# Shaping a Minibinder Against a Bacterial Rieske Protein

Our target was a bacterial Rieske domain-containing protein, possibly just one domain of a longer chain.

Target sequence: MSRENFHKACKVSELKEGVGKRVYLDDEEIAIFKVNEEIFALSNICPHQKARKIHEGFIEDHGVICPLHGWKFDLATGNLAPDRRGLKTYPLKIENGFVFVNVIKKELSW

The site combined strand residues, among them Phe58, Ile59, Glu60, Ile65, Gly70 and Lys72, with loop residues such as Val19, Glu56, Pro67 and His69. It offered greasy side chains, charges and exposed backbone. An 89-residue minibinder faced it with its third and fourth helices.

Starting binder: DPNLSLEQQLDRMERAVGSEAPRARAAIRIIRRLLRAGRLSYRQAARLYRIIIQAVSRAVRLRFERVFERLRMLIYAMARGEFRYLRAQ

This is the structural model for those sequences.
Amino acid sequence: MSRENFHKACKVSELKEGVGKRVYLDDEEIAIFKVNEEIFALSNICPHQKARKIHEGFIEDHGVICPLHGWKFDLATGNLAPDRRGLKTYPLKIENGFVFVNVIKKELSW
Amino acid sequence: DPNLSLEQQLDRMERAVGSEAPRARAAIRIIRRLLRAGRLSYRQAARLYRIIIQAVSRAVRLRFERVFERLRMLIYAMARGEFRYLRAQ
Repeated sequence: MSRENFHKACKVSELKEGVGKRVYLDDEEIAIFKVNEEIFALSNICPHQKARKIHEGFIEDHGVICPLHGWKFDLATGNLAPDRRGLKTYPLKIENGFVFVNVIKKELSW
Repeated sequence: DPNLSLEQQLDRMERAVGSEAPRARAAIRIIRRLLRAGRLSYRQAARLYRIIIQAVSRAVRLRFERVFERLRMLIYAMARGEFRYLRAQ
């Protein structure tokens, strides 16, 4: 069972194409991007050395490049490659011009 | 070096990379040419940056950390639409 934990992150109007926005929601540091009119929410913490830099990342096609070592993560999945996990991603919704991010902490299940 | 332009710092980095990382050297050369011509786009810069940072050794990354910082700041400014000094050299 998933438990919804939506937090108001920012206005949609605050998002500039290809420019990450850092937000802090429920003790998680999250980077929000708008790319080709789609909005994505990913962990701001690059797994390489735990750098808090994803919001400063550069967009290449459908991925975000961490500026420190050039790791490229898929915006939709967070993966480094089809078979290689990377960044946590977060469900989100748009209501009344605001981005709401679901900060669900996954629980172990049977 | 506060007195060196980004293009001059990239020239130094290109020379230091030499034949050790040919993809990085080529990418640095391309960035230098595009900067000099005032024709570097965000898409080009982001792609070339990734090629360079992934291909250079740890020693080169540390030695030229300030150059990489300037490149990151440039690319970030381009993404924000705030970059107008590319033509000033």

Every structure and every effect on binding that follows was computed, not measured. A script chose the substitutions, all in the binder, and each mutant was compared with the incumbent, the best design up to that point.

## 1. Positions 46 and 50

With aspartate in place of Ala46 and phenylalanine in place of Arg50, the modelled interface deteriorated sharply. No reliable pose emerged. On helix 3, Ala46 had grazed the target's Phe58, Ile59 and Ile65, while Arg50 had formed a salt bridge with Glu60 and packed against Ile65 and Gly70. Putting a charge beside greasy residues or losing the bridge could each have been costly.

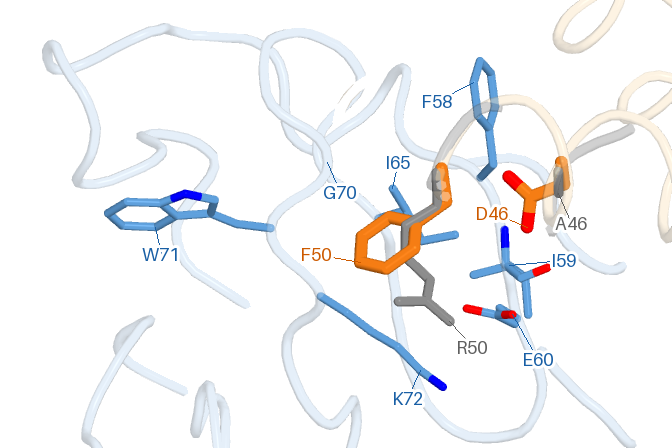
Aspartate at 46 and phenylalanine at 50, overlaid on the earlier pose near target Phe58, Glu60 and Ile65, with old side chains gray, new ones orange and target residues blue. Throughout, dashed lines are the polar contacts of just the one model drawn; a bond that most other predictions lack is treated as absent in the text.

## 2. Positions 42 and 72

Lysine in place of Tyr42, together with tryptophan in place of Arg72, ranked far lower. The mutant could not be placed with confidence. Both original residues had rested on the target's Phe58; Tyr42 had also hydrogen-bonded to the backbone of Ile59, and the binder's Arg72, on helix 4, had reached Pro67. Either change may have disturbed the fit around Phe58.

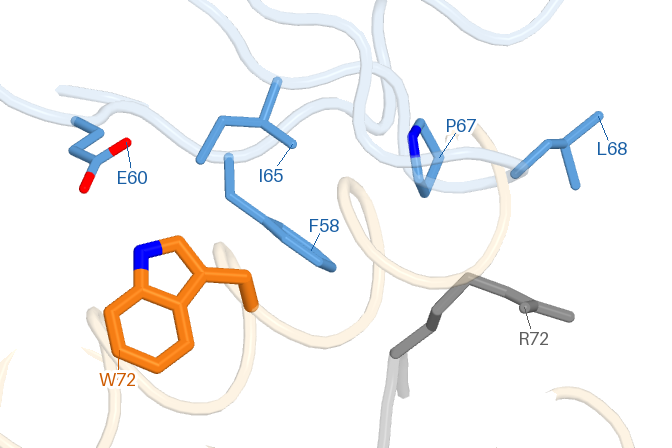
Tryptophan at binder position 72, overlaid on the earlier pose near target Phe58 and Pro67.

## 3. Position 46

Arginine in place of Ala46 was predicted to be very harmful. This substitution alone left the binding pose unresolved. Alanine had sat lightly against the target's Phe58, Ile59 and Ile65, and a long, charged chain probably suited neither the space nor its nonpolar character.

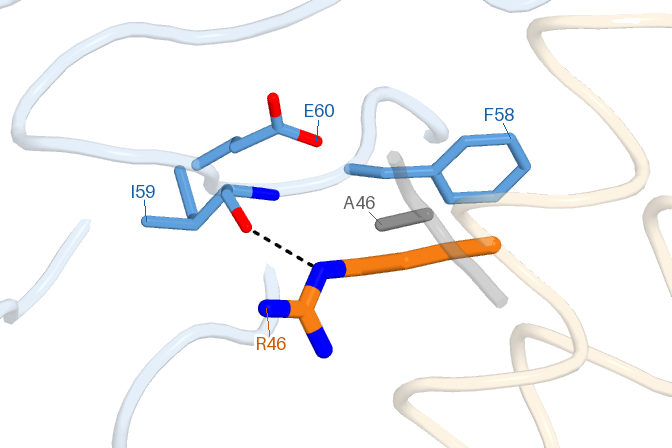
Arginine at position 46, with target Phe58, Ile59 and Glu60.

## 4. Positions 42 and 49

Phenylalanine in place of Tyr42 and aspartate in place of Tyr49 were strongly disfavored by the calculation. It found no convincing pose. These helix 3 tyrosines had packed on the target's Phe58 and hydrogen-bonded to its backbone, Tyr42 at Ile59 and Tyr49 at Pro67. Phenylalanine lacks the hydroxyl, and aspartate gives up the ring as well, but their effects could not be separated.

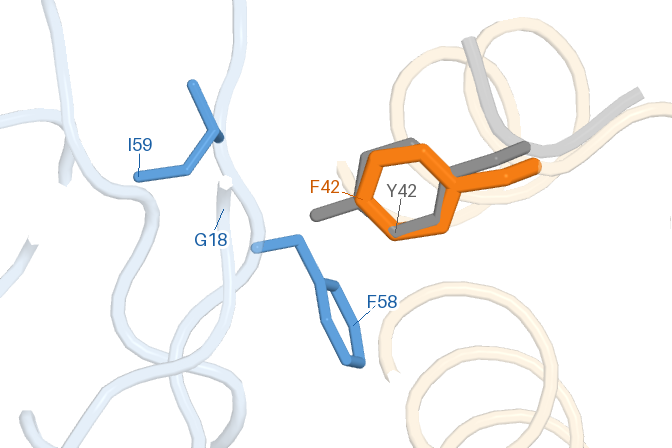
Phenylalanine at position 42, overlaid on the earlier pose near target Phe58 and Ile59.

## 5. Positions 1 and 43

Serine in place of Asp1, with glutamine in place of Arg43, ranked higher. Neither position, one at the chain's start and one on helix 3, touched the target steadily before or after, so the contacts did not explain the gain. This mutant became the incumbent.

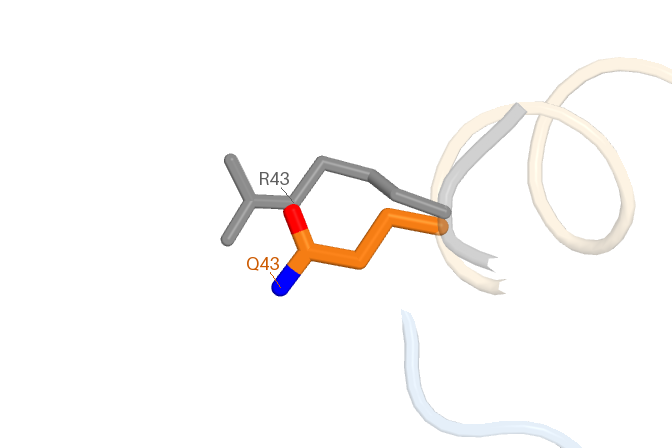
Glutamine at position 43, with no target residue close enough to draw.

## 6. Positions 54 and 61

Predicted affinity fell steeply with glutamate in place of Gln54 and valine in place of Arg61. No dependable pose remained. Gln54 had packed on the target's Gly70 and hydrogen-bonded to its backbone, and Arg61 had lain against His69. Glutamate lacks glutamine's hydrogen-bond donor, and valine may have been too short to reach the histidine.

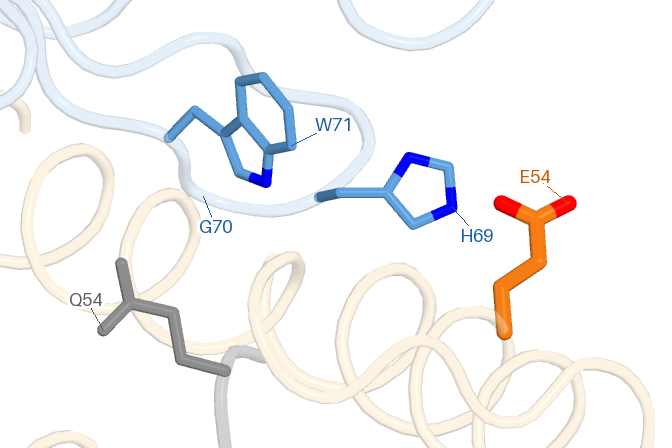
Glutamate at position 54, overlaid on the earlier pose near target His69, Gly70 and Trp71.

## 7. Positions 42 and 53

Arginine in place of Tyr42 plus asparagine in place of Ile53 ranked much lower. The docking arrangement became uncertain. The pair removed an aromatic ring from the target's Phe58 and a greasy side chain from His69, and the polar replacements presumably packed less well.

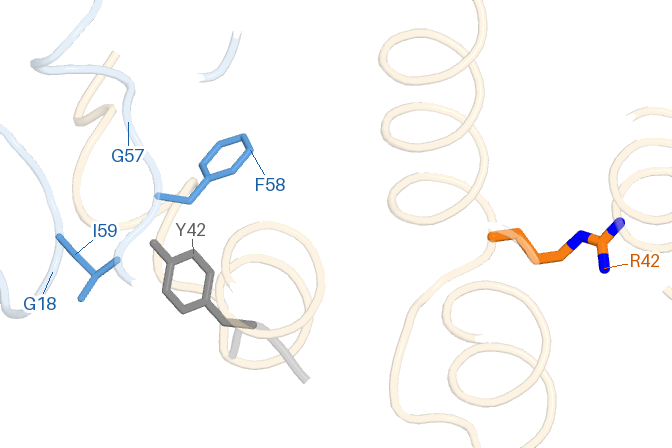
Arginine at position 42, overlaid on the earlier pose near target Phe58 and Ile59.

## 8. Position 46

With valine in place of Ala46, the modelled interface improved. In the incumbent, alanine had packed on the target's Phe58, and valine did likewise. Nearby, binder Arg50 gained a hydrogen bond to the backbone of Gly70, while binder Arg47 stopped packing on Glu60. A modestly larger nonpolar group probably filled a space that had suited arginine poorly. Valine was carried forward.

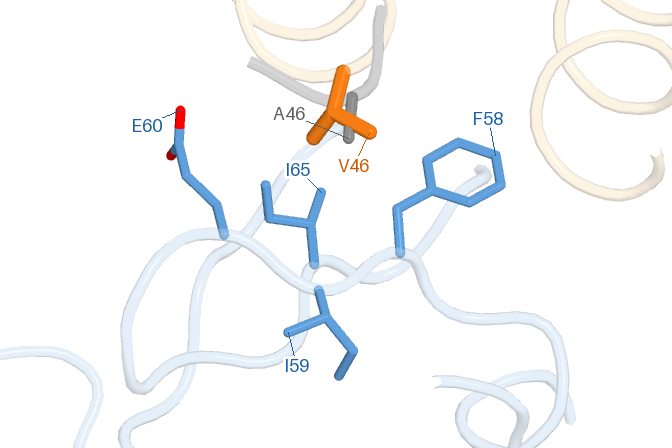
Valine at position 46, with target Phe58, Ile59, Glu60 and Ile65.

## 9. Positions 75 and 80

Threonine in place of Ile75 and lysine in place of Arg80 lowered predicted affinity considerably. Yet both helix 4 positions kept their partners, the target's Phe58 and Val19 respectively, and Lys80 added a hydrogen bond through its backbone to target Lys16. The contacts offered little explanation, although threonine presents less greasy surface than isoleucine.

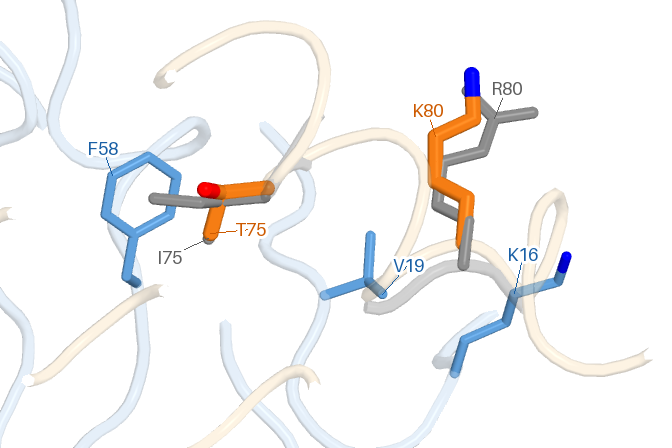
Threonine at 75 and lysine at 80, with target Lys16, Val19 and Phe58.

## 10. Position 50

Methionine in place of Arg50 was heavily disfavored by the calculation. Arginine had bridged to the target's Glu60, hydrogen-bonded to the Gly70 backbone and packed on Ile65 and Lys72. Methionine kept only Ile65, and binder Gln54 also lost its packing on Gly70. Arginine's polar tip seemed well worth having, even beside the like charge of Lys72.

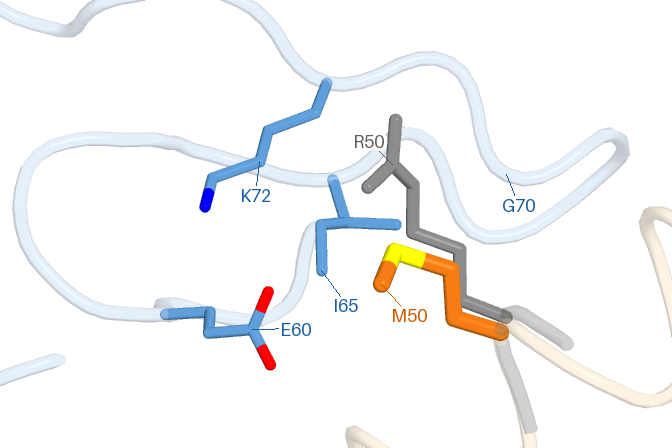
Methionine at position 50, with target Glu60, Ile65, Gly70 and Lys72.

## 11. Positions 47 and 80

The mutant carrying tyrosine in place of Arg47 and methionine in place of Arg80 ranked far lower. It had no trustworthy pose. In the incumbent, Arg47 on helix 3 had formed a salt bridge with the target's Glu60, and Arg80 had leaned on Val19. Both positive charges went at once, so neither could be singled out.

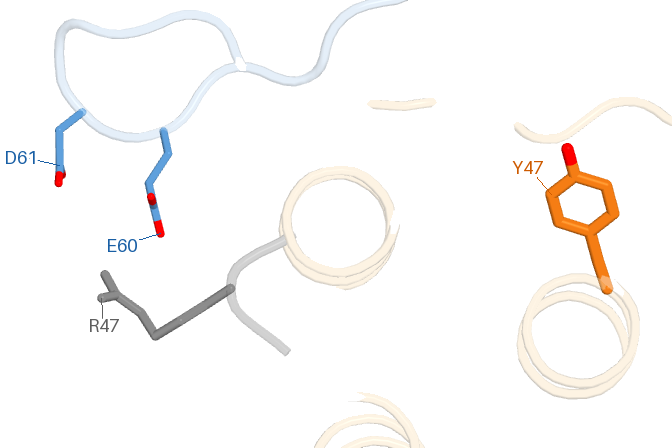
Tyrosine at position 47, overlaid on the earlier pose near target Glu60 and Asp61.

## 12. Position 47

With tyrosine in place of Arg47 alone, the modelled interface deteriorated markedly. A pose survived, but the salt bridge to target Glu60 gave way to a glancing touch. This substitution was therefore enough for a large loss, probably because a neutral ring could not complement the acid.

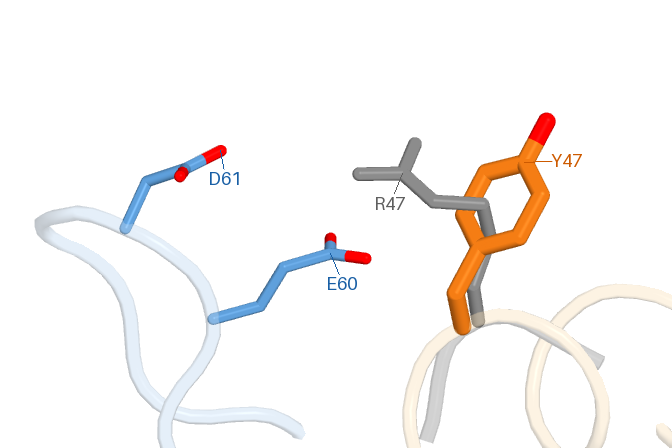
Tyrosine at position 47, with target Glu60 and Asp61.

## 13. Positions 54 and 76

Predicted affinity rose with arginine in place of both Gln54 and Tyr76. Tyr76, on helix 4, had only brushed the target's Val19, Glu56 and Phe58, whereas Arg76 packed against Glu56 and formed a salt bridge with it. Arg54 still packed on Gly70 but lacked glutamine's hydrogen bond. Binder Arg50 lost its bridge to Glu60, along with its close approach to the charge of Lys72. The new bridge was a plausible benefit, though it was never isolated. Both arginines entered the incumbent.

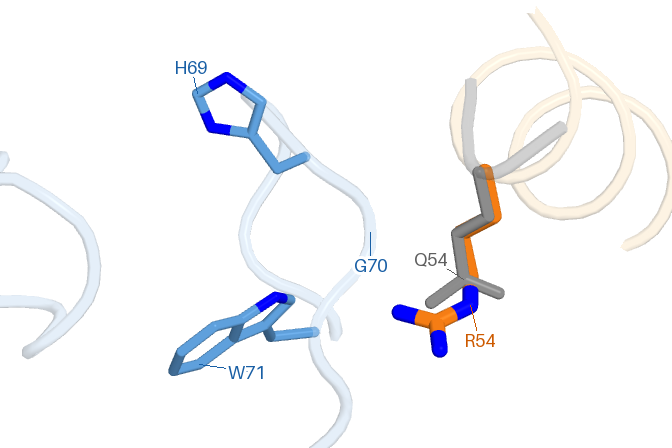
Arginine at position 54, with target His69, Gly70 and Trp71.

## 14. Positions 50 and 79

Tyrosine in place of Arg50, with valine in place of Ala79, was predicted to do substantial harm. Tyr50 packed on the target's Ile65 and Gly70 but lost the Lys72 contact and the hydrogen bond to Gly70, whose backbone now bonded to binder Arg54. On helix 4, Val79 settled against Gly18 and Val19, where alanine had hardly made contact. The added packing apparently did not make up for losing Arg50.

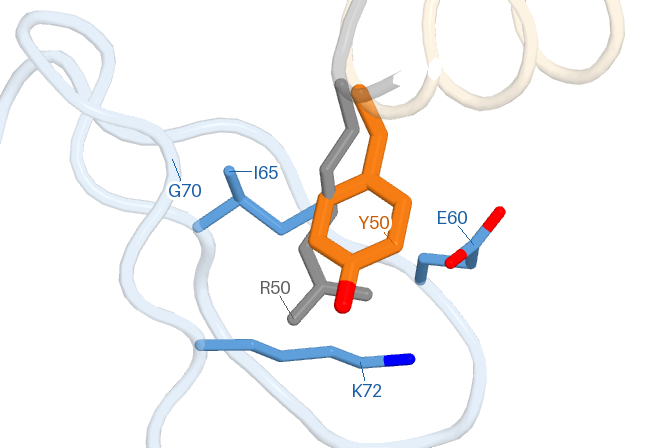
Tyrosine at position 50, with target Glu60, Ile65, Gly70 and Lys72.

## 15. Positions 30 and 84

Glutamate in place of Ile30 and aspartate in place of Arg84 were favored by the calculation. These positions, on helix 2 and in a loop, had no lasting target contact in either design. The pair made an arginine-rich binder less positive, but the contacts gave no reason for the gain. Both substitutions were kept.

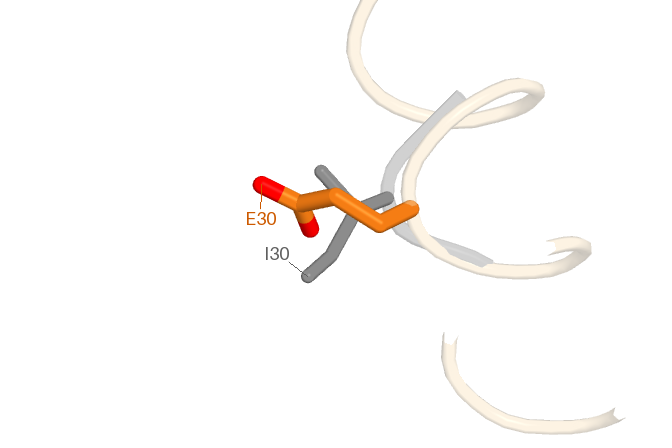
Glutamate at position 30, with no target residue near enough to show.

## 16. Positions 50 and 54

Asparagine in place of Arg50 and tryptophan in place of Arg54 ranked much lower. Trp54 packed on the target's Gly70 and Trp71 and hydrogen-bonded to the Gly70 backbone. However, Asn50 only skimmed Ile65 and Gly70, and binder Arg61 lost its packing on His69. Asparagine was probably too short, and the bulky tryptophan may have shifted its neighbors.

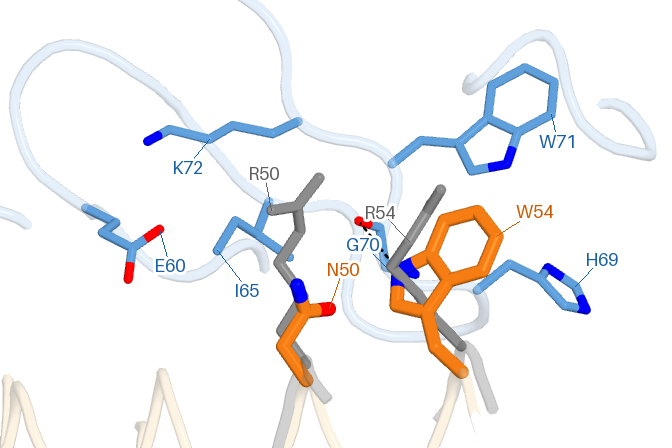
Asparagine at 50 and tryptophan at 54, with target Ile65, His69, Gly70 and Trp71.

## 17. Positions 49 and 50

Valine in place of Tyr49 and histidine in place of Arg50 sent predicted affinity sharply down. No credible pose was found. Tyr49 had packed on the target's Phe58 and Pro67, and the two original residues had hydrogen-bonded to the backbone at Pro67 and Gly70. The shorter replacements likely could not reach those partners.

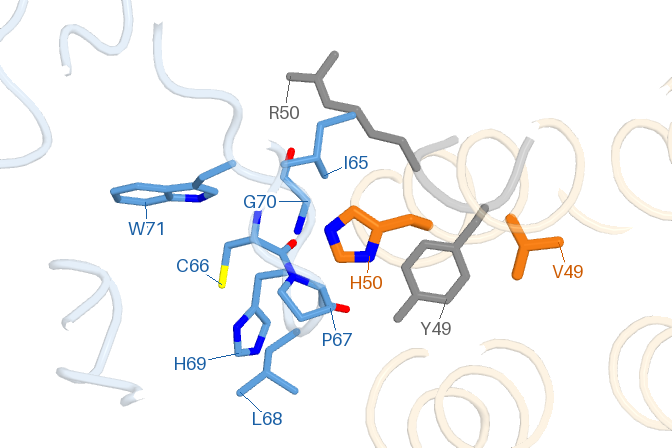
Valine at 49 and histidine at 50, overlaid on the earlier pose near target Ile65, Pro67 and Gly70.

## 18. Position 61

Alanine in place of Arg61 was strongly disfavored by the calculation. This lone change on helix 4 left the pose in doubt. Arginine had packed on the target's His69, and a methyl group presumably could not cover that ring, although an effect on the binder's own structure was also possible.

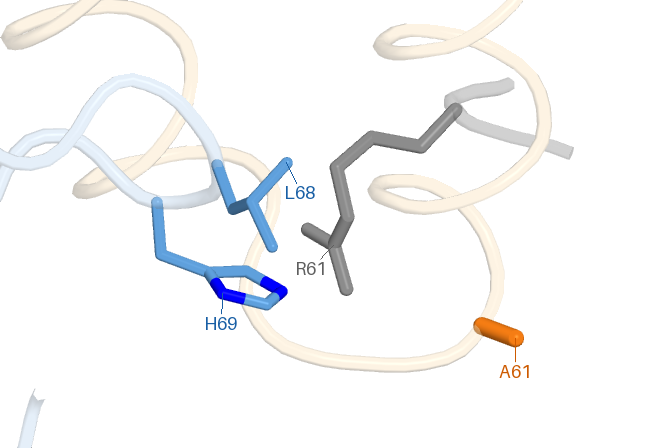
Alanine at position 61, overlaid on the earlier pose near target Leu68 and His69.

## 19. Positions 54 and 80

With lysine in place of Arg54 and tryptophan in place of Arg80, the modelled interface deteriorated severely. The binder had no well-defined placement. The arginines had packed on the target's Gly70 and Val19, respectively. Lysine keeps the charge but lacks the flat guanidinium group, while tryptophan adds rigid bulk, and either could have been responsible.

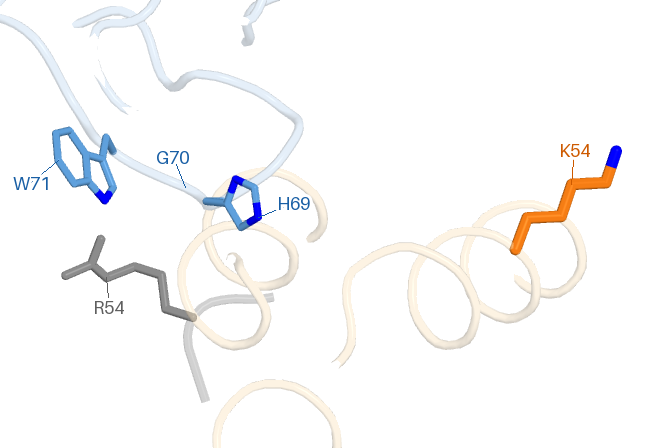
Lysine at position 54, overlaid on the earlier pose near target His69, Gly70 and Trp71.

## What the target wanted

The best design was mutant 15, which had accumulated Ser1, Glu30, Gln43, Val46, Arg54, Arg76 and Asp84. It ranked far higher than the start, with a confidently predicted interface.

Final binder: SPNLSLEQQLDRMERAVGSEAPRARAAIREIRRLLRAGRLSYQQAVRLYRIIIRAVSRAVRLRFERVFERLRMLIRAMARGEFDYLRAQ

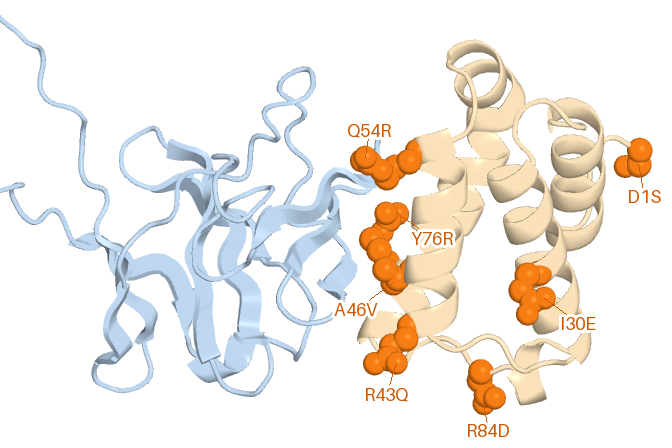
The whole final complex, with the target pale blue, the binder pale orange and side chains that differ from the start as orange spheres.

The predictions favored surrounding the target's Phe58 with binder Val46, Tyr49, Arg72 and Ile75, with a compact nonpolar side chain at 46. They favored keeping tyrosines at 42 and 49, which hydrogen-bonded to the target backbone at Ile59 and Pro67, and the greasy Ile53 against target His69.

Elsewhere they favored arginines. Binder Arg50 packed on target Ile65 and Lys72 and bonded to the Gly70 backbone, Arg61 covered His69, and Arg76 paired with Glu56. Arg54 and Arg80 rested on target Gly70 and Val19. Arg47 was also worth keeping, although its bridge to target Glu60 was not among the final contacts.

The clearest things to avoid, each disfavored on its own, were arginine at 46, tyrosine at 47, methionine at 50 and alanine at 61. Changes at 42, 49, 53, 54, 72, 75, 76 and 80 were tested only in pairs, so the preferences there were less certain.